# Shaping a nanobody against RecX

The target is the regulatory protein RecX from Flavobacteriaceae.

Target sequence: MKSRENTYLSFEEAKQKLEQFCVYQERCHTEITDKMYKLKINTALHDPIIVHLIENNFLNEERFACSFTRGKHRQNGWGRNRIKQELKFRDISNYNIEIALKEIETEYLKKFHSLAQKKWNNIESSSLEKKKNKWIGYLMRKGYESYLIFEFLKNIENQ

Starting nanobody: QVQLVESGGGSVQAGGSLRLSCAASGSTFTIRIMGWYRQAPGKQRELVAAINKDGNTRYADFVKGRFTISRDNAKNTVYLQMNSLKPEDTAVYYCKARSKDPESPYTYYYYWGQGTQVTVSS

Co-folded model of the target and the binder:
Amino acid sequence: MKSRENTYLSFEEAKQKLEQFCVYQERCHTEITDKMYKLKINTALHDPIIVHLIENNFLNEERFACSFTRGKHRQNGWGRNRIKQELKFRDISNYNIEIALKEIETEYLKKFHSLAQKKWNNIESSSLEKKKNKWIGYLMRKGYESYLIFEFLKNIENQ
Amino acid sequence: QVQLVESGGGSVQAGGSLRLSCAASGSTFTIRIMGWYRQAPGKQRELVAAINKDGNTRYADFVKGRFTISRDNAKNTVYLQMNSLKPEDTAVYYCKARSKDPESPYTYYYYWGQGTQVTVSS
């Protein structure tokens, strides 16, 4: 996006735009960087802008990690492996990843059992073996741990 | 401080394969992620695949298992193996690196290669 006939944003204009970006939703550090490059903000201004956002509580890595984790788990049914991988791609610290994963700890197994059972009931396949493989693949792609998947499968097979 | 050189592009018939390479030089220890983007005429540049320092990979939905990204840490090189190519894969493919400034807790730098053309004919 071009701003005002090729005029670069002032430092104050850049701060205001990044503040609005953060108000819209929780952001991580790398999303702020992406936005600053799209706005063609001079890299010399990146640190001062990020410091401003952190100091004024627009940007908080822990808050982002927790919000991301809750949203992806509750809304999209993601398991811990996929959530962790996506947070690592966003350069979220291991410390904040562990805090975020604790946010879903007490609800995790219930969500997994519900999703796993629903998917099993809804897969139609010509053979039990094909159904099992589709089901396992689905849950692995969602990011659930192998031990949970195979323990649940064992329970299904005893039904 | 980082330079990226792509190679391996070219023309191939539908169903064929190509392997792209991107060699990084300079301050390569600062690189956190490398990946491939593509841009077809009149379209926006889009992610194809990325790989981080730990070897975790990310793929765009349109890849559908046809492409594999890998890396050689010793050579600071990433590869994109493209199989089962389709005419819609025709684009300029760009290597991108995201590096972290070792002197700043917050600053990332983006580096792009010059691009390599991939043409898939029917």

Every structure and binding effect described here is a computed prediction rather than a measurement.

## Round 1: K100R

Here K100R (numbered sequentially along the nanobody) lowers predicted binding. Neither side chain at this CDR3 position holds on to the target, so the cost may be indirect: binder R98 loses its hydrogen bond to the backbone of target F89, and binder Y108 stops resting on target T30. The starting design remains the parent, the best design so far.

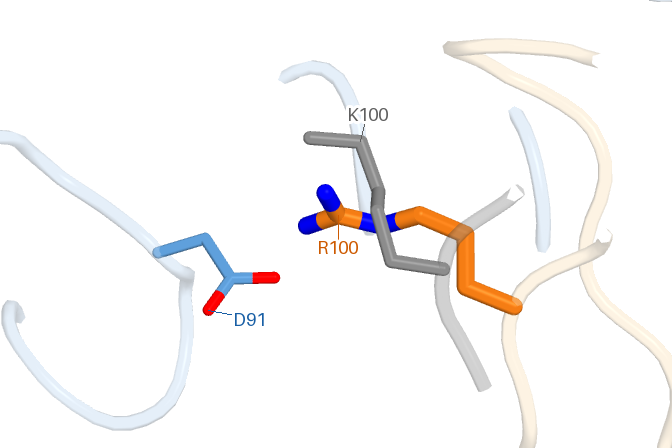
K100R near target D91, with the old side chain in gray, the new one in orange and the target in blue. Only one of the repeated predictions is pictured each time, with dashes for its possible hydrogen bonds; the text follows the consensus of the predictions, so the two can differ.

## Round 2: T57D

Assuming the binder acquires T57D, the complex is expected to be less stable. The CDR2 threonine grazes target Q85 and F89, while aspartate finds no lasting partner. Farther away, binder Y106 loses its packing against target D47. Threonine stays.

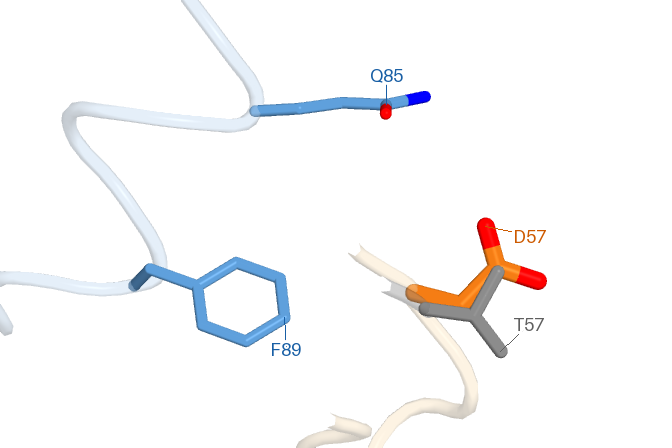
T57D beside target Q85 and F89.

## Round 3: Y110Q

The predicted verdict on Y110Q is worse binding. In CDR3, the tyrosine lies against target T33, D34 and Y37 and hydrogen-bonds to D34. Glutamine keeps only Y37, suggesting that this helix suits a broad ring. Binder R98 also loses its bond to target F89, and the parent stands.

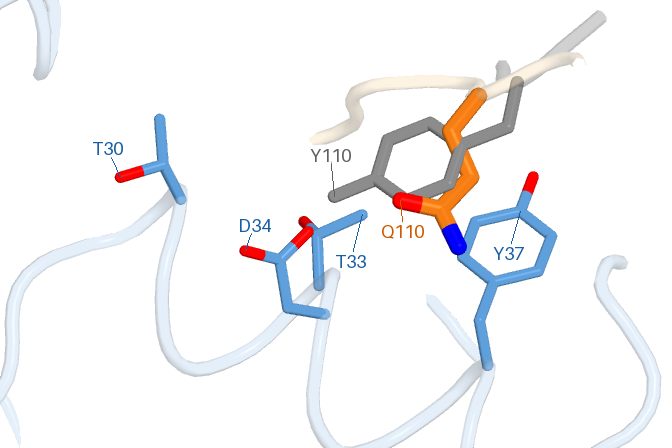
Y110Q with target T30, T33, D34 and Y37.

## Round 4: D54R

Introducing D54R is predicted to lower binding, so it is dropped. Neither residue at this CDR2 site has a stable target contact, but binder R32 loses its salt bridge to target D91, and the contacts of binder R98 and Y108 shift. Reversing the charge may disturb the neighboring loops.

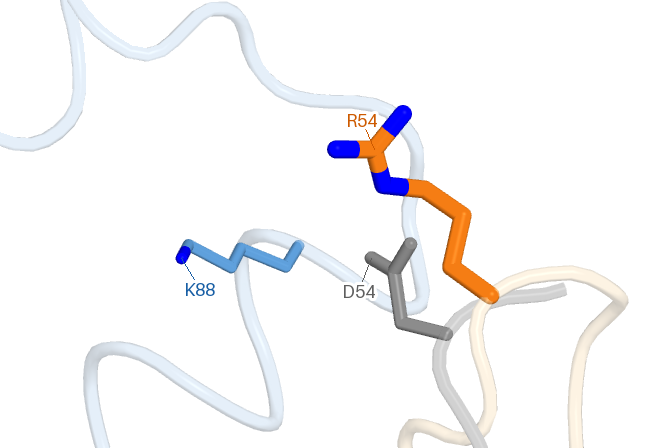
D54R near target K88.

## Round 5: I33T

Here I33T keeps modelled binding about steady. Both side chains reach from CDR1 to target F89, probably helped by their similar branching. Elsewhere, gains and losses may cancel: binder T57 gains a hydrogen bond to target Q85, for example, while binder Y108 loses its bond to target D91. The parent is unchanged.

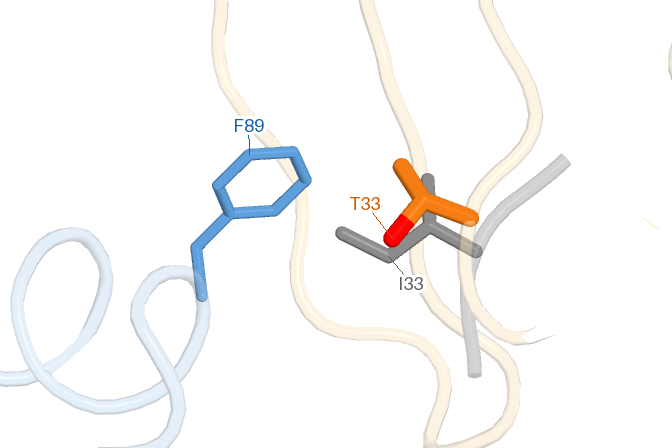
I33T beside target F89.

## Round 6: S104R

With S104R in the binder, the complex is expected to be more stable, and this becomes the parent. The CDR3 serine hydrogen-bonds to target D47, whereas arginine only brushes T43, A44 and D47. These contacts don't explain the gain, though a positive charge near the aspartate may help.

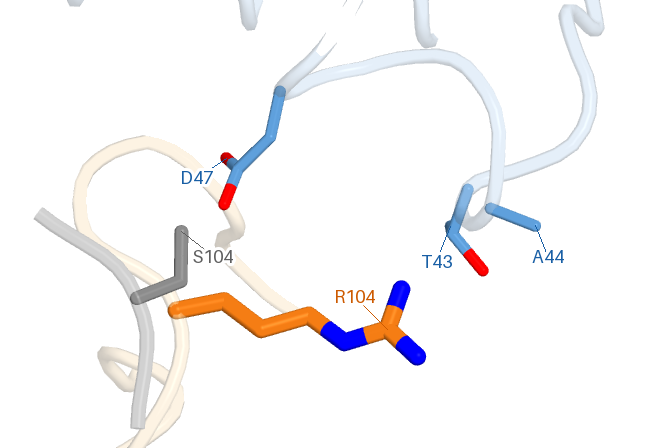
S104R with target T43, A44 and D47.

## Round 7: I33V + N56I + D101S

For I33V + N56I + D101S, the computed verdict is improved binding, and all three carry forward. Binder V33 still rests on target F89, and position 101 in CDR3 has no firm contact either way. In CDR2, isoleucine extends asparagine's packing from target Q85 to K88, plausibly using the greasy stems of those polar side chains. No single mutation can be given the credit.

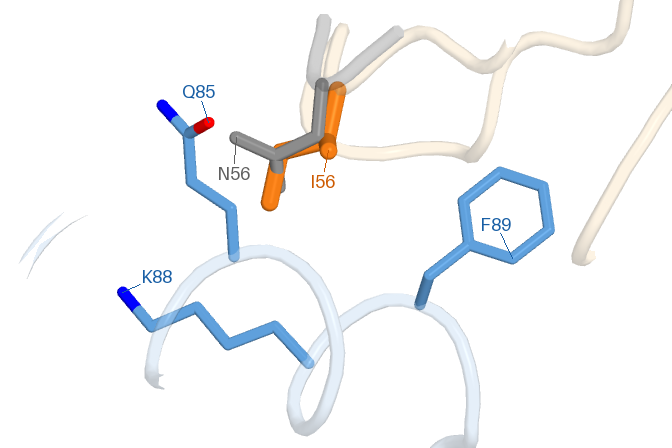
N56I with target Q85, K88 and F89.

## Round 8: Y109N

Introducing Y109N leaves predicted binding essentially intact. The CDR3 tyrosine leans on target T43, while asparagine only skims T43 and Y37, so the ring seems to contribute little. The parent keeps Y109.

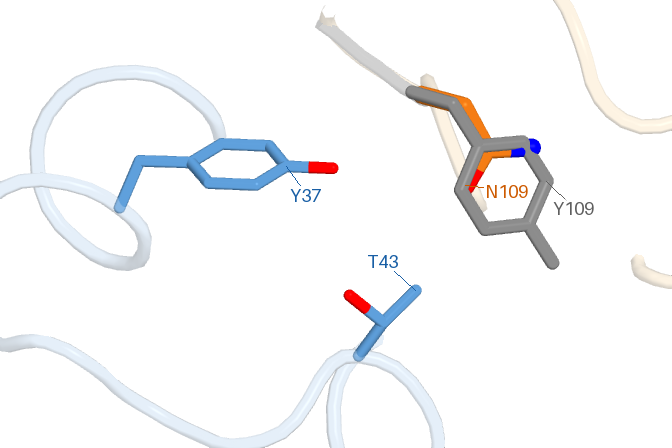
Y109N near target Y37 and T43.

## Round 9: T107L

Here T107L raises predicted binding and joins the parent. This CDR3 position trades its hydrogen bonds to target D47 for packing against H46 and D47. That aspartate now forms a salt bridge with binder R104 and bonds to the side chain of binder Y106 instead of its backbone. Binder K100 also pairs with target D91. Although some other contacts disappear, leucine may seat the whole loop more favorably.

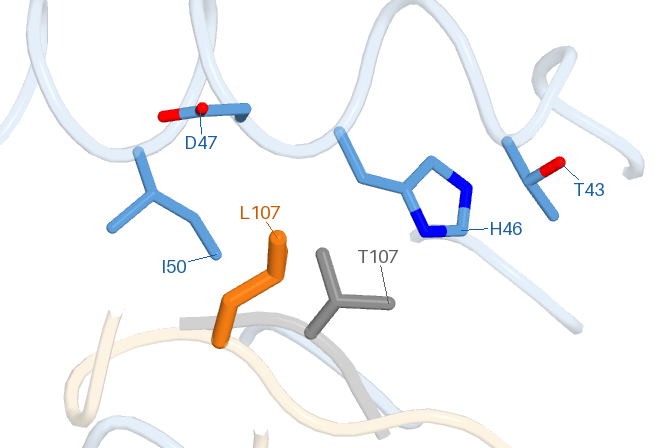
T107L with target T43, H46, D47 and I50.

## Round 10: K100R + S101D + Y110H

Assuming the binder acquires K100R + S101D + Y110H, the modelled complex is about as stable as before. R100 fails to keep lysine's salt bridge to target D91, position 101 stays unengaged, and H110 reproduces tyrosine's contacts. The salt bridge appears dispensable in this combination, but none of these mutations is kept.

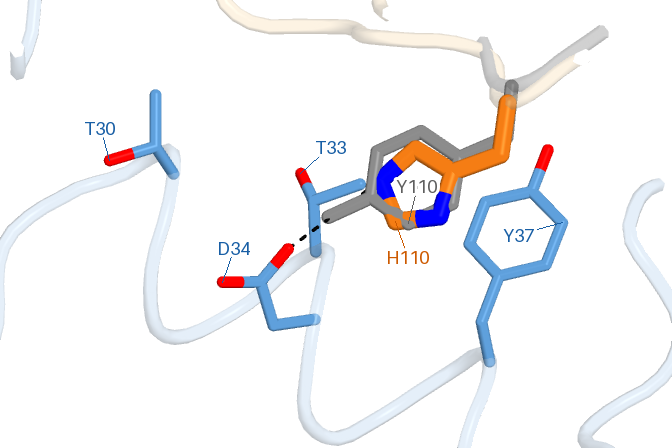
Y110H with target T30, T33, D34 and Y37.

## Round 11: Y106R + L107V + Y110H

The predicted verdict on Y106R + L107V + Y110H is far worse binding. In the parent's CDR3, Y106 covers target I50, V51 and I54 and hydrogen-bonds to D47. Arginine reaches H29 but loses D47 and V51, and brings a charge to a hydrophobic patch. The smaller V107 loses target H46, and H110 lacks the bond to target D34. Y106R is a plausible main cause, though it is not tested alone. The set is discarded.

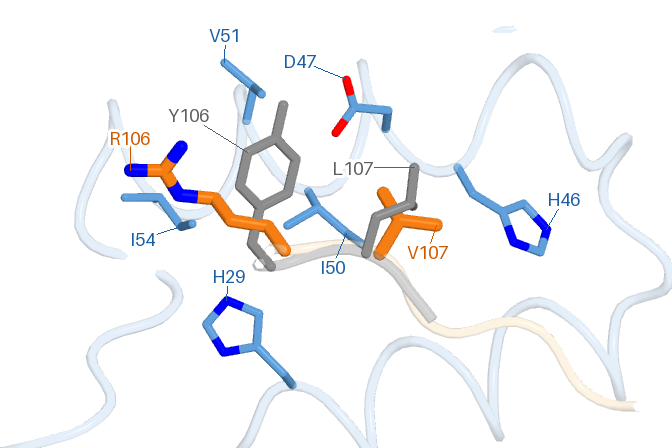
Y106R + L107V with target H29, H46, D47, I50, V51 and I54.

## Round 12: Y110H

Introducing Y110H alone is expected to leave binding about the same. Histidine preserves the packing on target T33, D34 and Y37, along with the hydrogen bonds. A polar ring apparently supplies what glutamine cannot, and this mutation by itself does not account for round 11. Tyrosine stays.

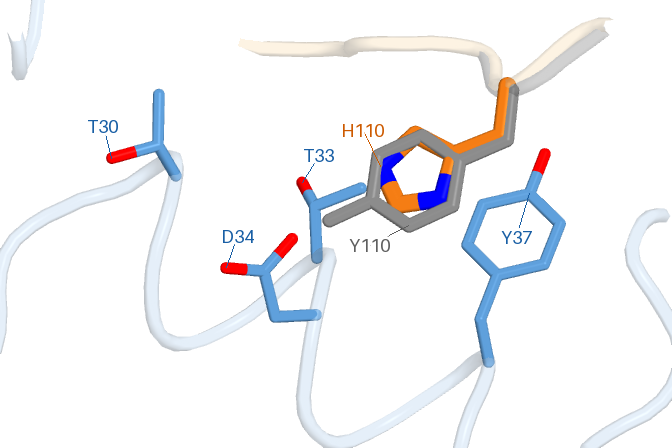
Y110H beside target T30, T33, D34 and Y37.

## Round 13: L107K

Here L107K lowers computed binding. Lysine hydrogen-bonds to the backbone of target T43 but gives up leucine's packing on H46 and D47. Next door, binder Y106 loses target D47 and V51 while gaining H29. This supports the idea that leucine, which is retained, helps position its neighbor.

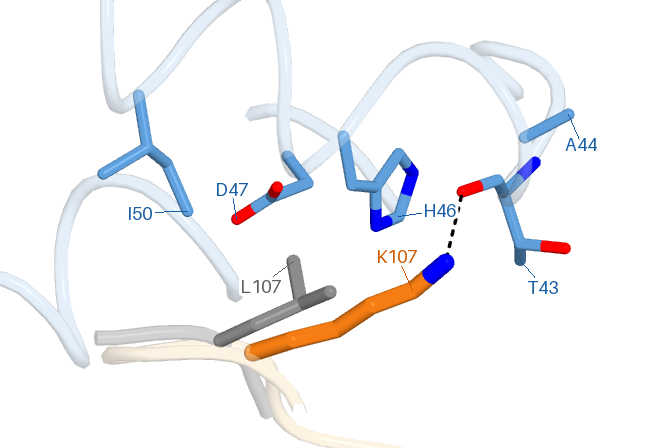
L107K with target T43, A44, H46, D47 and I50.

## Round 14: Y109W

With Y109W, the complex is predicted to be about as stable as before. The parent's tyrosine now only grazes target Y37, while tryptophan settles against T43 and H46. The added contact brings no clear benefit, so the parent stands.

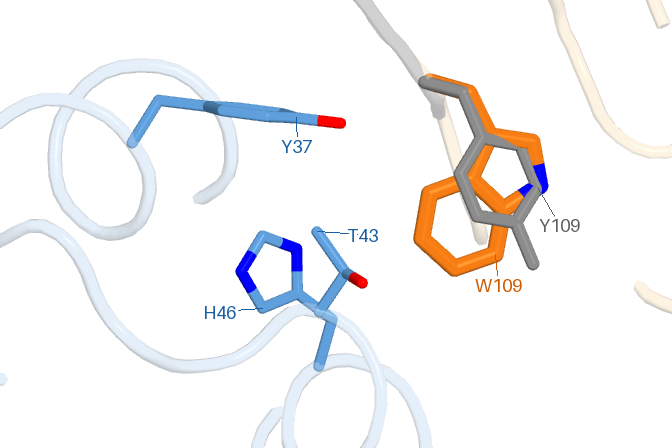
Y109W with target Y37, T43 and H46.

## Round 15: I51L

For I51L, the modelled verdict is steady binding. Both isomers make only glancing contact from CDR2 with target F89, so moving the branch probably changes little. Isoleucine stays.

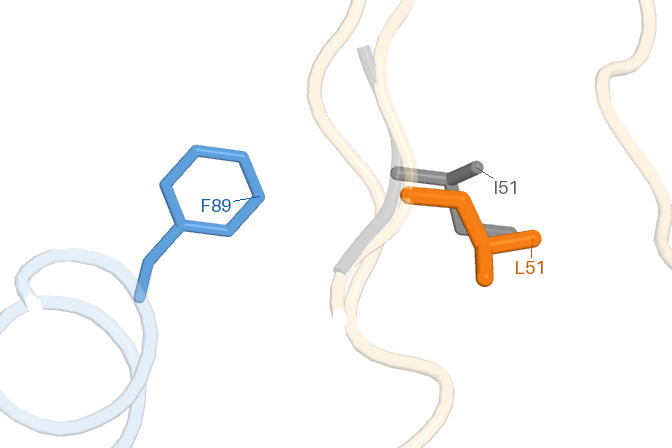
I51L near target F89.

## Round 16: I56L + R58H + Y109L

Introducing I56L + R58H + Y109L is predicted to lower binding, and the set is dropped. In CDR2, L56 loses target F89. H58 keeps F89 and removes arginine's like-charge encounter with target R90, but forfeits the salt bridge to E86. L109 stays peripheral, while other CDR3 contacts rearrange. Since position 109 tolerates other swaps, the CDR2 mutations are the likelier cause, though neither is isolated.

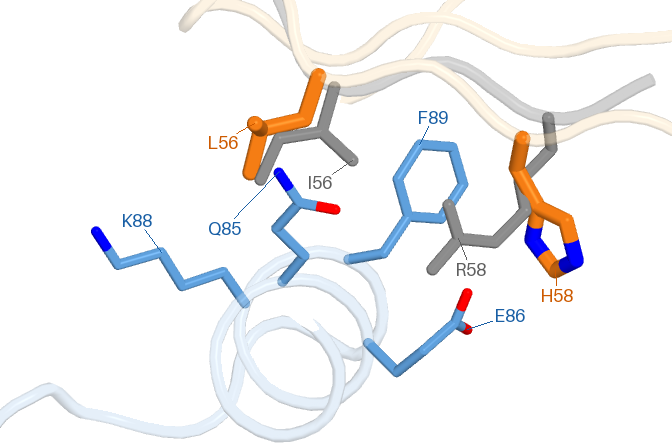
I56L + R58H with target Q85, E86, K88 and F89.

## Round 17: I56V

Here I56V keeps predicted binding roughly level. The shorter valine lets go of target K88 but holds Q85 and F89, suggesting that the K88 contact is optional. The parent keeps isoleucine.

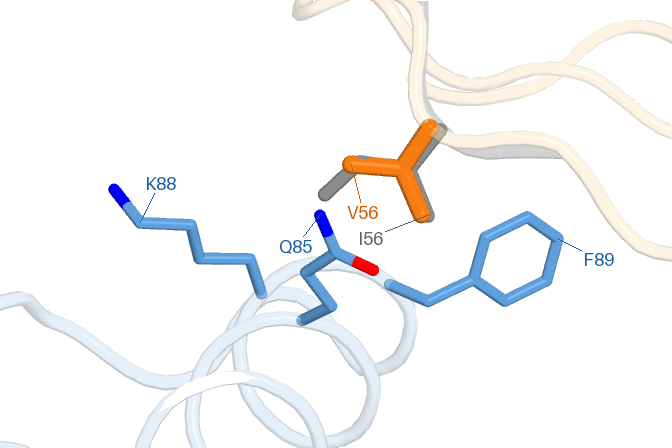
I56V with target Q85, K88 and F89.

## What the predictions favor

The best design is the parent from round 9, carrying I33V + N56I + D101S + S104R + T107L. It is predicted to bind far better than the start, with a confidently modelled interface.

Final nanobody: QVQLVESGGGSVQAGGSLRLSCAASGSTFTIRVMGWYRQAPGKQRELVAAINKDGITRYADFVKGRFTISRDNAKNTVYLQMNSLKPEDTAVYYCKARSKSPERPYLYYYYWGQGTQVTVSS

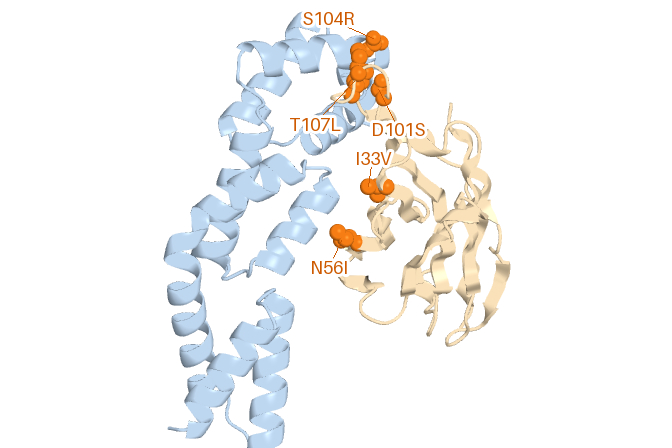
The final complex, with the target in pale blue, the binder in pale orange and the mutated side chains as orange spheres.

In CDR3, the predictions favor a tyrosine at 106 over the target's hydrophobic I50, V51 and I54, a leucine at 107 against H46 and D47, and an arginine at 104 near D47. Position 110 suits a hydrogen-bonding ring, tyrosine or histidine, against target T33, D34 and Y37.

In CDR2, they favor isoleucine or valine at 56 beside target Q85 and F89, and probably arginine at 58 to pair with target E86. Binder R32, N52, R98 and Y108 also carry the interface, around target T30, F89 and D91, but are never varied. Binder positions 33, 51 and 109 tolerate the single swaps tried.

The mutations to avoid are glutamine at 110, lysine at 107, and the combination that puts arginine at 106 beside a smaller residue at 107. Lack of contact does not make a position free to change, either: K100R, T57D and D54R each weaken the starting design's predicted binding from sites that hardly meet the target.